# Recognizing a Loop Flanked by Lysines: A Minibinder for a DUF4468 Protein

A hydrophobic loop flanked by lysines poses a mixed chemical problem. Its nonpolar side chains are best shielded from water, but covering them also risks burying backbone amides and charges, which then need new partners. Such a site lies on the target considered here, a DUF4468 domain-containing protein from Chitinophaga, and the binder is a 65-residue miniprotein. All structures and binding outcomes below are computed predictions, not laboratory measurements.

Target sequence: MKHFVLPLVALFMSVSSVKAQTANDVFDRETKLTYMGIDFTKARIIGDAGANTDDIVDHQYPNINQKVVNEPKKFDLAGAFKRSEVSTAIGPVNKRNKKIDPDKIKSDDSDDYQALKPEDVATLVSGFDFEGKTGLGLLFVMEGFNKTKKQISMYVTLVDMKAKKVLFTERMEGALGMAFGYTNVYLTGIKKVIDAIEKKQYKEWKSTYGG

Starting binder: DEPDFIMDDDGYKYKDKENKKAVIEYLLERRKIPANPEALQKLSDKELNDYIRYMYENGKIDDIF

The predicted pose of the binder on its target:
């Protein structure tokens, strides 16, 4: 009686082990990157008492997310992270954003523009349903839309999606420009953040977080 | 409704005369700039973009929505 099959199966299984992500993988141009969209679940709207928050939650937030992925030449995430391409998967974040209570997002307190800390982002990511996705993810965690300062703030967040672990996260601001409609005004700030990653922050992050 | 208009560092690229007219009408009606619509329409695309940027930067367009 010969047991000749079992050792071969064990060898194949060990070769296919899942690799955990590290912050240095962000700076390896051959490591696949998935853009997971913009999580608005912690976002506040500061200084806009007249905001139509039902419309913002139901229409504007999904429109913003869709437009970023529909216009990759303008919102050049691949260029920003030095890749030839970036995969996109905004379904999970759109499901989360649909559950936002529109009565809870306006603020007249300027301190709400800087309410988040990196540990809040880590908590958000630990509870995020990535729907079985693995590998390196890019998630924008929106902090605030400040009409008074004409800025947005967000945490640009790199994650190990399987582990639900923040590799690193950094607060960035984007100045708002002239546009028509809430979606487009928001996108002027988001574009400023993406452009700043390409021009400056990628290199600084490589120095800080790269191995 | 609102024309799809985003002014970035490169300026806005008008699709056609109707798109440009819609942008001008939005400025006059929603921002109440006291200008002749035909005079604005005669501006080149670059001149109109420069005018809008100037008006925005100088607080003459006080609602960014």
């Amino acid at each position: 009686m010969k047991h000749f099959v079992l050792p071969l199966v064990a060898l194949f299984m060990s070769v296919s082990s899942v690799k955990a992500q590290t912050a240095n993988d962000v700076f390896d141009r051959e490591t696949k990157l998935t853009y997971m969209g913009i999580d608005f679940t912690k976002a506040r709207i500061i200084g806009d008492a007249g905001a139509n928050t039902d419309d913002i939650v139901d229409h504007q937030y999904p429109n913003i997310n869709q437009k970023v992925v529909n216009e990759p030449k303008k919102f050049d995430l691949a260029g920003a992270f030095k890749r030839s391409e970036v995969s996109t998967a905004i379904g999970p974040v759109n499901k989360r954003n649909k559950k936002i209570d529109p009565d809870k997002i306006k603020s007249d307190d300027s301190d709400d523009y800087q309410a988040l800390k990196p540990e809040d982002v880590a908590t958000l990511v630990s509870g995020f349903d990535f729907e079985g996705k693995t590998g390196l993810g890019l998630l924008f965690v929106m902090e605030g839309f400040n009409k008074t300062k004409k800025q947005i703030s967000m945490y640009v967040t790199l994650v190990d999606m399987k582990a639900k672990k923040v590799l690193f996260t950094e607060r960035m601001e984007g100045a708002l420009g002239m546009a028509f409609g809430y979606t487009n005004v928001y996108l002027t700030g988001i574009k400023k953040v993406i452009d700043a990653i390409e021009k400056k922050q990628y290199k600084e992050w490589k120095s800080t977080y790269g191995g | 409704d609102e024309p799809d208009f985003i002014m970035d560092d490169d300026g806005y690229k008008y699709k056609d005369k109707e798109n440009k007219k819609a942008v001008i009408e939005y400025l006059l009606e929603r921002r109440k700039i006291p200008a002749n619509p035909e005079a604005l329409q005669k501006l080149s695309d670059k001149e109109l973009n420069d005018y809008i940027r100037y008006m925005y930067e100088n607080g003459k367009i006080d609602d960014i929505f």

In the starting model, binder Pro3, Phe5, Val23, Tyr26 and Leu27 gather around target Phe180, while binder Met7, Tyr56 and Ile61 meet target Met178. Each round mutates the parent, meaning the best design so far.

## Round 1: M7W and F65H

For the M7W, F65H variant, predicted affinity declines. In the parent, binder Met7 lies against target Met178 and pairs with its backbone, and the binder's terminal Phe65 rests on target Phe145, Lys147, Tyr182 and Val185. The variant cannot be placed reliably. Tryptophan may be too bulky, or histidine too polar for a largely hydrophobic patch, but the two effects cannot be separated. Neither mutation is kept.

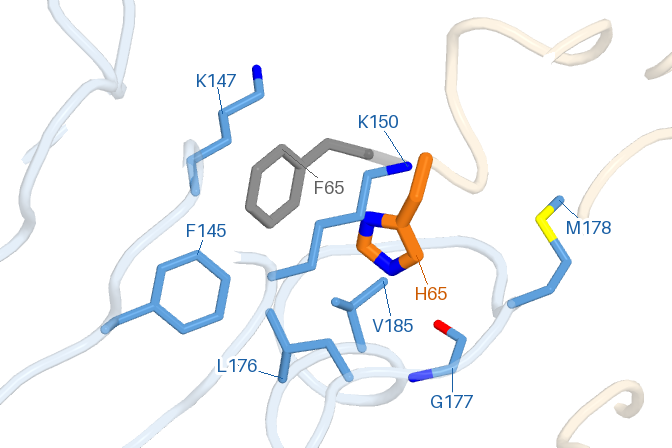
F65H, with the variant laid onto the parent's pose, showing the old side chain in gray, the new one in orange and target residues including Phe145, Lys147 and Val185 in blue. The close-ups each come from a single predicted structure, whose polar contacts are dashed; only those that persist from model to model count as bonds in the text.

## Round 2: I6Y, M7L and K13E

Carrying I6Y, M7L and K13E, the binder is predicted to bind far more readily. In its N-terminal loop, Ile6 touches target Ala179 and Asn184, whereas Tyr6 spreads across Lys74, Phe75, Asn184 and Thr188. Leu7 preserves the contacts of methionine, and position 13 has no lasting contact in either form.

Binder Asp8 also gains salt bridges to target Lys74 and Lys191, although binder Asp63 loses its bridge to Lys147. The broader ring and the new ion pairs plausibly explain the gain, but no mutation is tested alone. All three enter the new parent.

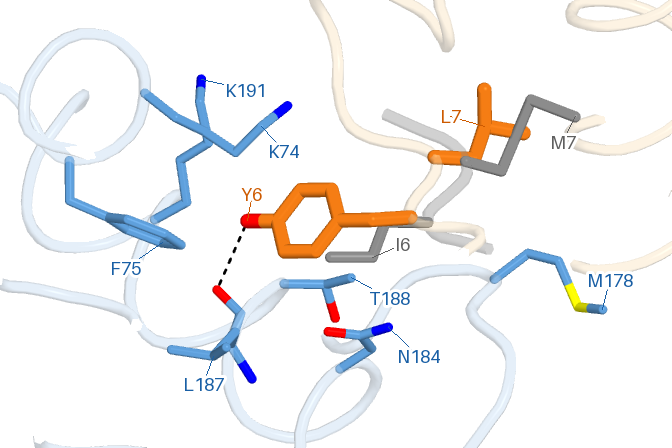
I6Y and M7L beside target Lys74, Phe75, Met178, Asn184 and Thr188.

## Round 3: D10N and D63M

The D10N and D63M changes hurt predicted binding severely. Binder Asp10 forms a salt bridge with target Lys191, despite the like charge of target Asp195 nearby, while binder Asp63, in the C-terminal loop, only grazes Lys147 and Lys150. No dependable pose emerges for the variant. Removing negative charge beside so many lysines is a likely cost, and the parent stands.

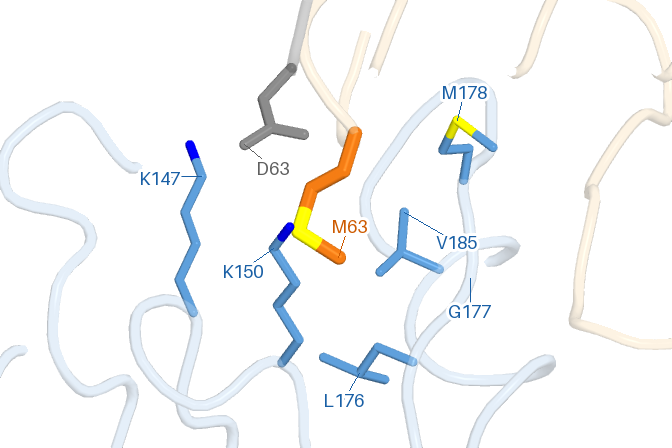
D63M near target Lys147, Lys150 and Met178.

## Round 4: Y6E, R31K and F65M

Placed in the parent, Y6E, R31K and F65M appear unfavorable to modelled binding. Binder Glu6 forms a salt bridge with target Lys74 and still meets Thr188, but gives up Phe75 and Asn184. In the binder's first helix, Lys31 lacks the hydrogen bond that arginine makes to the backbone of target Ala179. Met65 leaves the patch held by phenylalanine and merely brushes Ala179.

The whole binder shifts, making new contacts with target Met178 and Gly181 but losing others, including the backbone pairing of its Phe5 with Phe180 and the bridge from its Asp8 to Lys74. The new ion pair thus seems only to replace an existing one. The mutations are discarded.

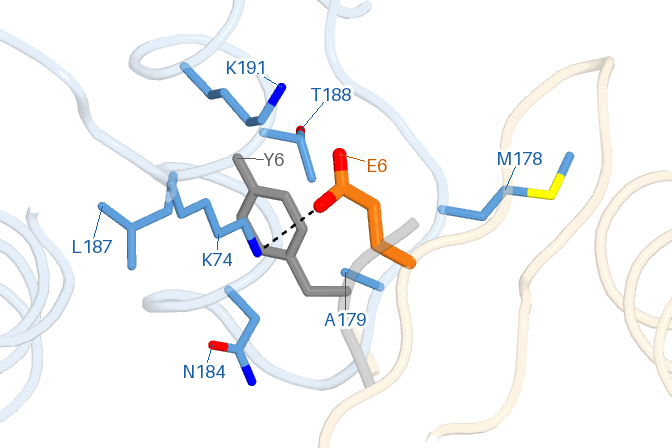
Y6E among target Lys74, Asn184, Thr188 and Lys191.

## Round 5: Y6I, L7M and D8P

For the Y6I, L7M, D8P variant, computed affinity falls steeply, and the parent is retained. Positions 6 and 7 revert to their starting residues, removing the tyrosine ring, and proline eliminates the carboxylate that pairs with target Lys74 and Lys191. Proline may also constrain the backbone just where binder residue 7 bonds to target Met178, though the pose is too uncertain to show this.

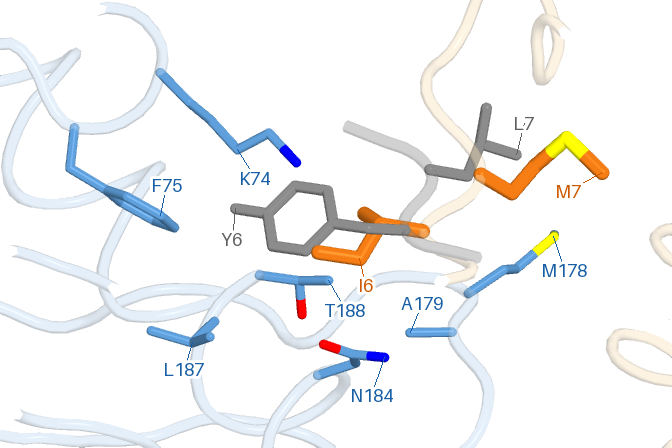
Y6I and L7M with target Lys74, Phe75, Met178 and Asn184.

## Round 6: E2I and D63N

With E2I and D63N, the binder is expected to engage the target more readily. Binder residue 2 lies against target Phe180 as either glutamate or isoleucine. Position 63 changes more: aspartate only skims target Lys147 and Lys150, whereas asparagine hydrogen-bonds to the backbone of Gly177 and Ala179 and contacts Met178 and Val185.

A neutral amide can both donate and accept hydrogen bonds and is easier to bury than a carboxylate, which may suit this loop, although Ile2 could also contribute. Binder Asp62 gains a salt bridge to target Lys150, and binder Tyr56 a hydrogen bond to the backbone of Leu176. Both mutations are carried forward.

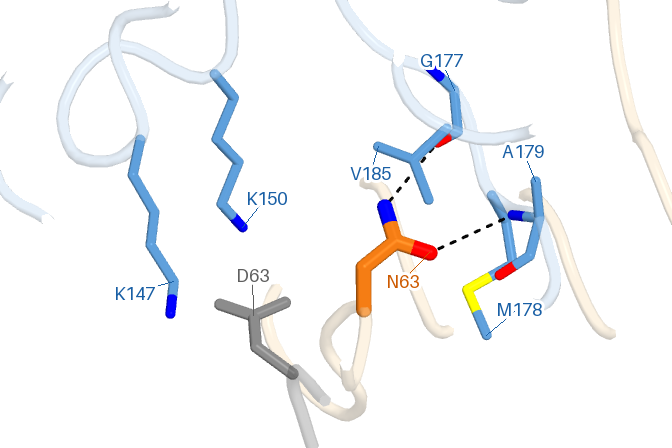
D63N alongside target Gly177, Met178, Ala179 and Val185.

## Round 7: Y56N, I61W and N63L

Together, Y56N, I61W and N63L greatly weaken predicted binding. Tyr56, in the binder's third helix, covers target Leu176, Gly177 and Met178 and bonds to the Leu176 backbone, but the shorter asparagine reaches only Met178. Trp61 fails to keep isoleucine's contact with Met178, and Leu63, whose side chain cannot hydrogen-bond, scarcely reaches Ala179. Binder Tyr6 trades target Leu187 for Glu71 and Ala179, apparently without making up for the looser hold on the loop. The parent stays.

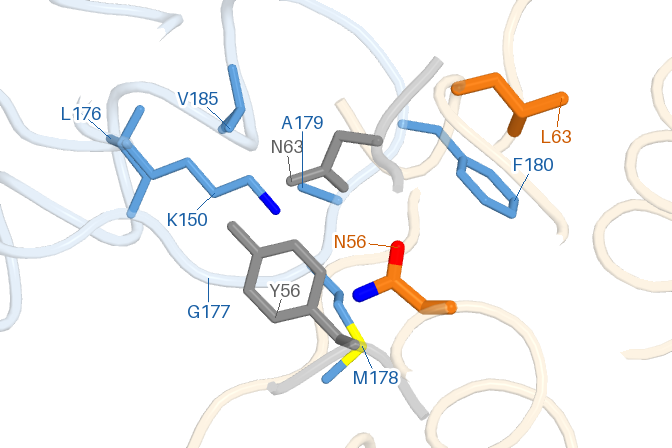
N63L and Y56N around target Leu176, Gly177, Met178 and Ala179.

## Round 8: D4W, N63F and F65W

It seems that D4W, N63F and F65W are highly unfavorable to computed binding, and none is adopted. In the parent, binder Asp4 pairs with target Lys67 and hydrogen-bonds to Asn184, though it lies near acidic Glu71. The mutations remove this carboxylate and the Asn63 amide while enlarging the terminal ring. The variant has no trustworthy pose, but added aromatic surface appears a poor substitute for matched polar groups.

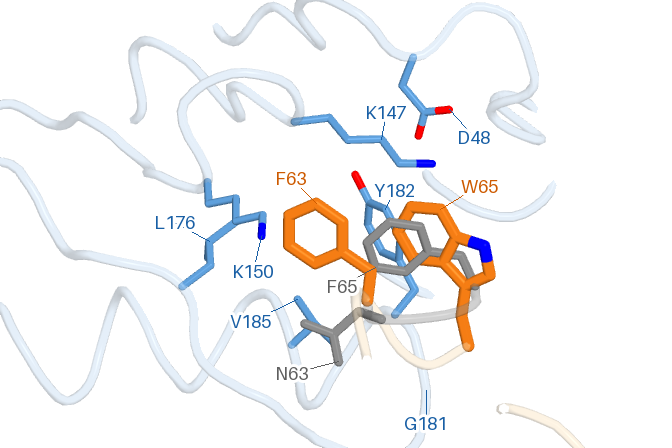
F65W and N63F near target Lys147, Lys150, Tyr182 and Val185.

## Round 9: Y6N and L7F

For the Y6N, L7F variant, modelled affinity drops sharply. In this parent, binder Tyr6 contacts target Lys74, Phe75, Asn184, Leu187, Thr188 and Lys191 and hydrogen-bonds to the Leu187 backbone. Asparagine retains only Asn184. Phe7 keeps leucine's interactions with target Met178, and binder Ile64 even gains a backbone bond to Gly181, so the missing tyrosine ring is the likelier cause. The parent is unchanged.

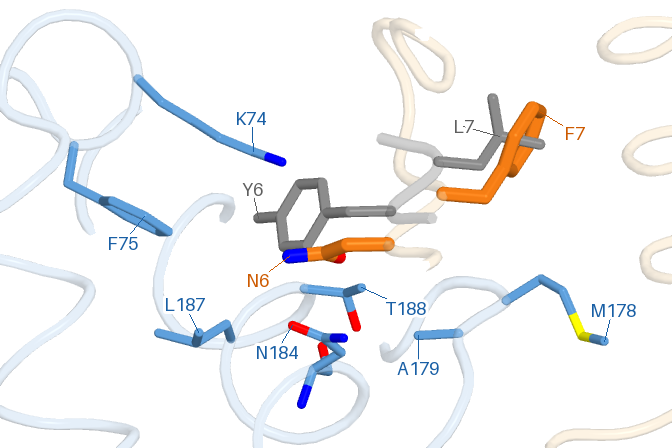
Y6N and L7F beside target Phe75, Met178, Asn184 and Leu187.

## Round 10: Y6F, L27W and N63L

Bearing Y6F, L27W and N63L, the binder is predicted to bind far less readily. Phe6 keeps the ring but lacks the hydroxyl, Leu63 lacks the amide, and Trp27 adds bulk where a leucine of the first helix meets target Phe180. Lost hydrogen bonds or crowding could be responsible, and without a reliable pose the two cannot be distinguished. The variant is set aside.

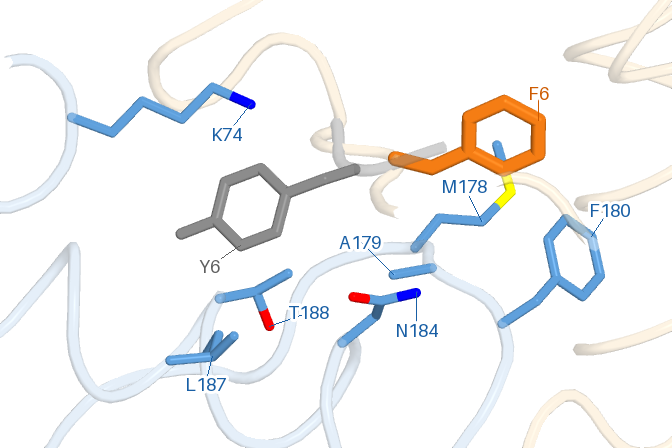
Y6F among target Lys74, Asn184, Leu187 and Thr188.

## Round 11: I2F and Y6L

The I2F and Y6L changes markedly impair expected binding and are not kept. Binder Ile2 lies against target Phe180, and Tyr6 spans the surface between target Phe75 and Thr188. The variant's placement is unresolved. Leucine is hydrophobic but lacks tyrosine's reach, flat face and hydroxyl, which suggests that hydrophobicity alone is insufficient here, although Phe2 may share the blame.

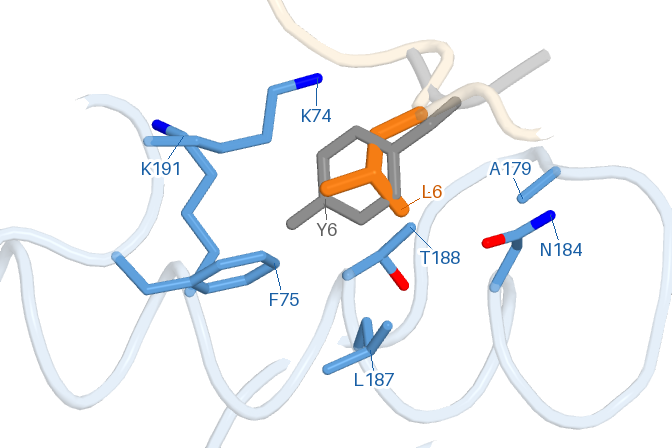
Y6L with target Lys74, Phe75, Thr188 and Lys191.

## Round 12: P3F and Y26M

Introduced into the parent, P3F and Y26M look strongly unfavorable to predicted binding. Binder Pro3 and Tyr26 both press against target Phe180. Met26 maintains that contact from the first helix, but Phe3, despite its size, makes only a glancing one. Binder Ile64 gains contacts with Phe180 and Gly181. These modest changes do not readily explain so large a loss, though proline's rigidity may help to shape the loop. The parent remains.

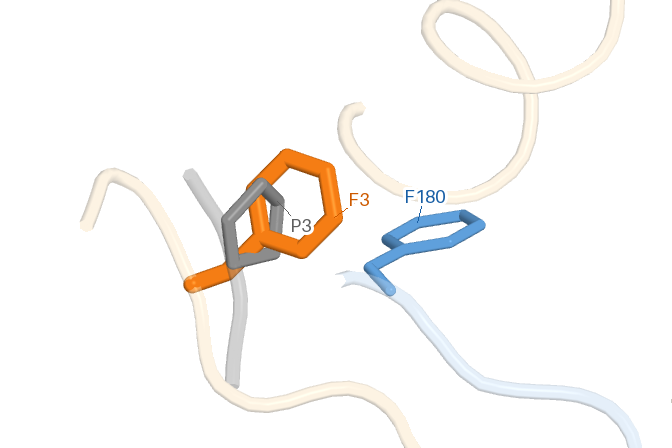
P3F next to target Phe180.

## Round 13: F5R, Y26M and Y56Q

For the F5R, Y26M, Y56Q variant, predicted affinity is much lower. Binder Phe5 lies along target Met178, Ala179 and Phe180, with its backbone bonded to Phe180 and Asn184, while Tyr26 and Tyr56 cover the same target loop from the binder's helices. Flexible chains replace all these rings, and no convincing pose results. The loop probably loses much of its nonpolar cover. None of the mutations is retained.

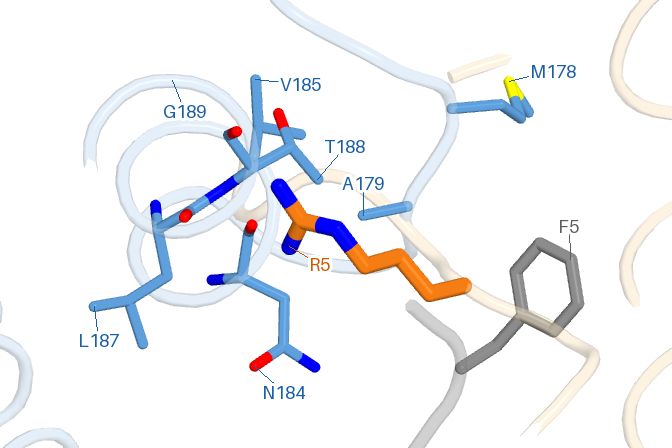
F5R, with the variant laid onto the parent's pose, near target Met178, Ala179 and Asn184.

## Round 14: F5N and I64Y

With F5N and I64Y, the modelled binder engages the target much less readily, so the parent holds. Asparagine puts a small polar group in place of the Phe5 ring, and tyrosine enlarges a binder residue that only brushes target Gly181. The new contacts cannot be established. The result agrees with round 13 in suggesting that the ring matters, though neither round isolates it.

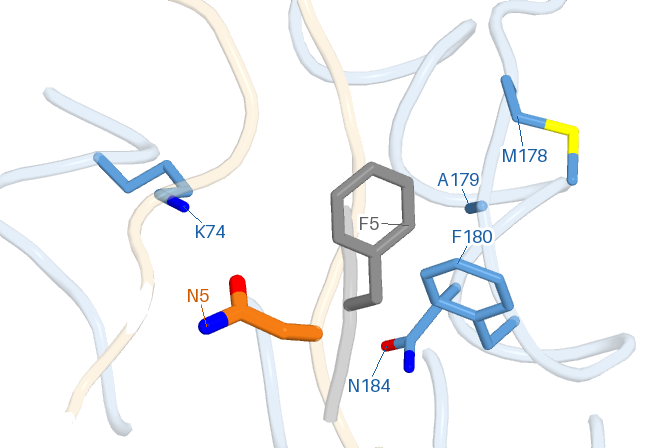
F5N beside target Met178, Ala179, Phe180 and Asn184.

## Round 15: N19H and R31A

The N19H and R31A changes help predicted binding, and both are kept. Both lie in the binder's first helix. Residue 19 has no persistent target contact before or after, and Ala31 gives up arginine's faint contacts with target Met178, Ala179 and Phe180.

Elsewhere, binder Tyr6 leaves target Leu187 to contact Lys67 and hydrogen-bond to Glu71, the backbone of binder Gly11 bonds to Lys74, and Phe5 loses Ala179. Removing a long cationic side chain may let the binder settle against this lysine-rich site, but direct contacts do not account for the gain.

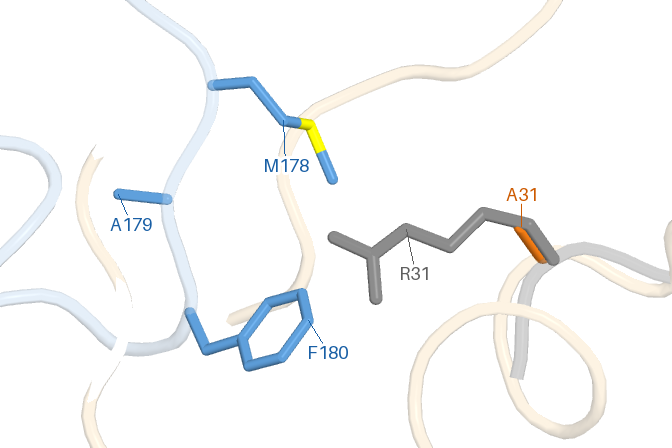
R31A near target Met178, Ala179 and Phe180.

## The resulting design

The best design overall is that of round 15, which combines E2I, I6Y, M7L, K13E, N19H, R31A and D63N. It is predicted to bind far better than the starting design, and its interface is modelled with confidence.

Final binder: DIPDFYLDDDGYEYKDKEHKKAVIEYLLERAKIPANPEALQKLSDKELNDYIRYMYENGKIDNIF

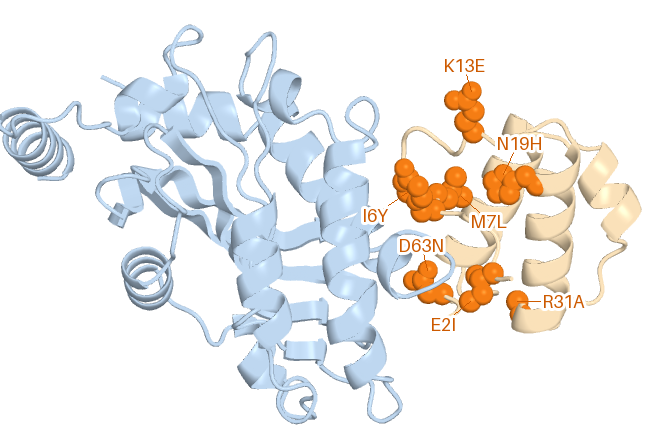
The final complex, with the target in pale blue, the binder in pale orange and side chains that differ from the start as orange spheres.

## What this target asks of a binder

The predictions favor a binder that covers the target loop's side chains while satisfying its backbone. Binder Pro3, Phe5, Val23, Tyr26, Leu27 and Ile64 give target Phe180 a nonpolar enclosure, and Leu7, Ile52, Tyr56 and Ile61 do likewise for Met178. Hydrogen bonds to the loop come from the backbone at binder positions 5, 7 and 64, a tyrosine at 56 and a neutral amide at 63.

Around this core, the models prefer tyrosine at 6, phenylalanine at 65, and aspartates at 4, 8, 10 and 62 facing target Lys67, Lys74, Lys191 and Lys150. They disfavor stripping out the interface rings, neutralizing paired acids and placing hydrophobic residues at 63, and no variant that adds tryptophan improves on its parent. Because every round combines mutations, each preference at a single position remains an inference.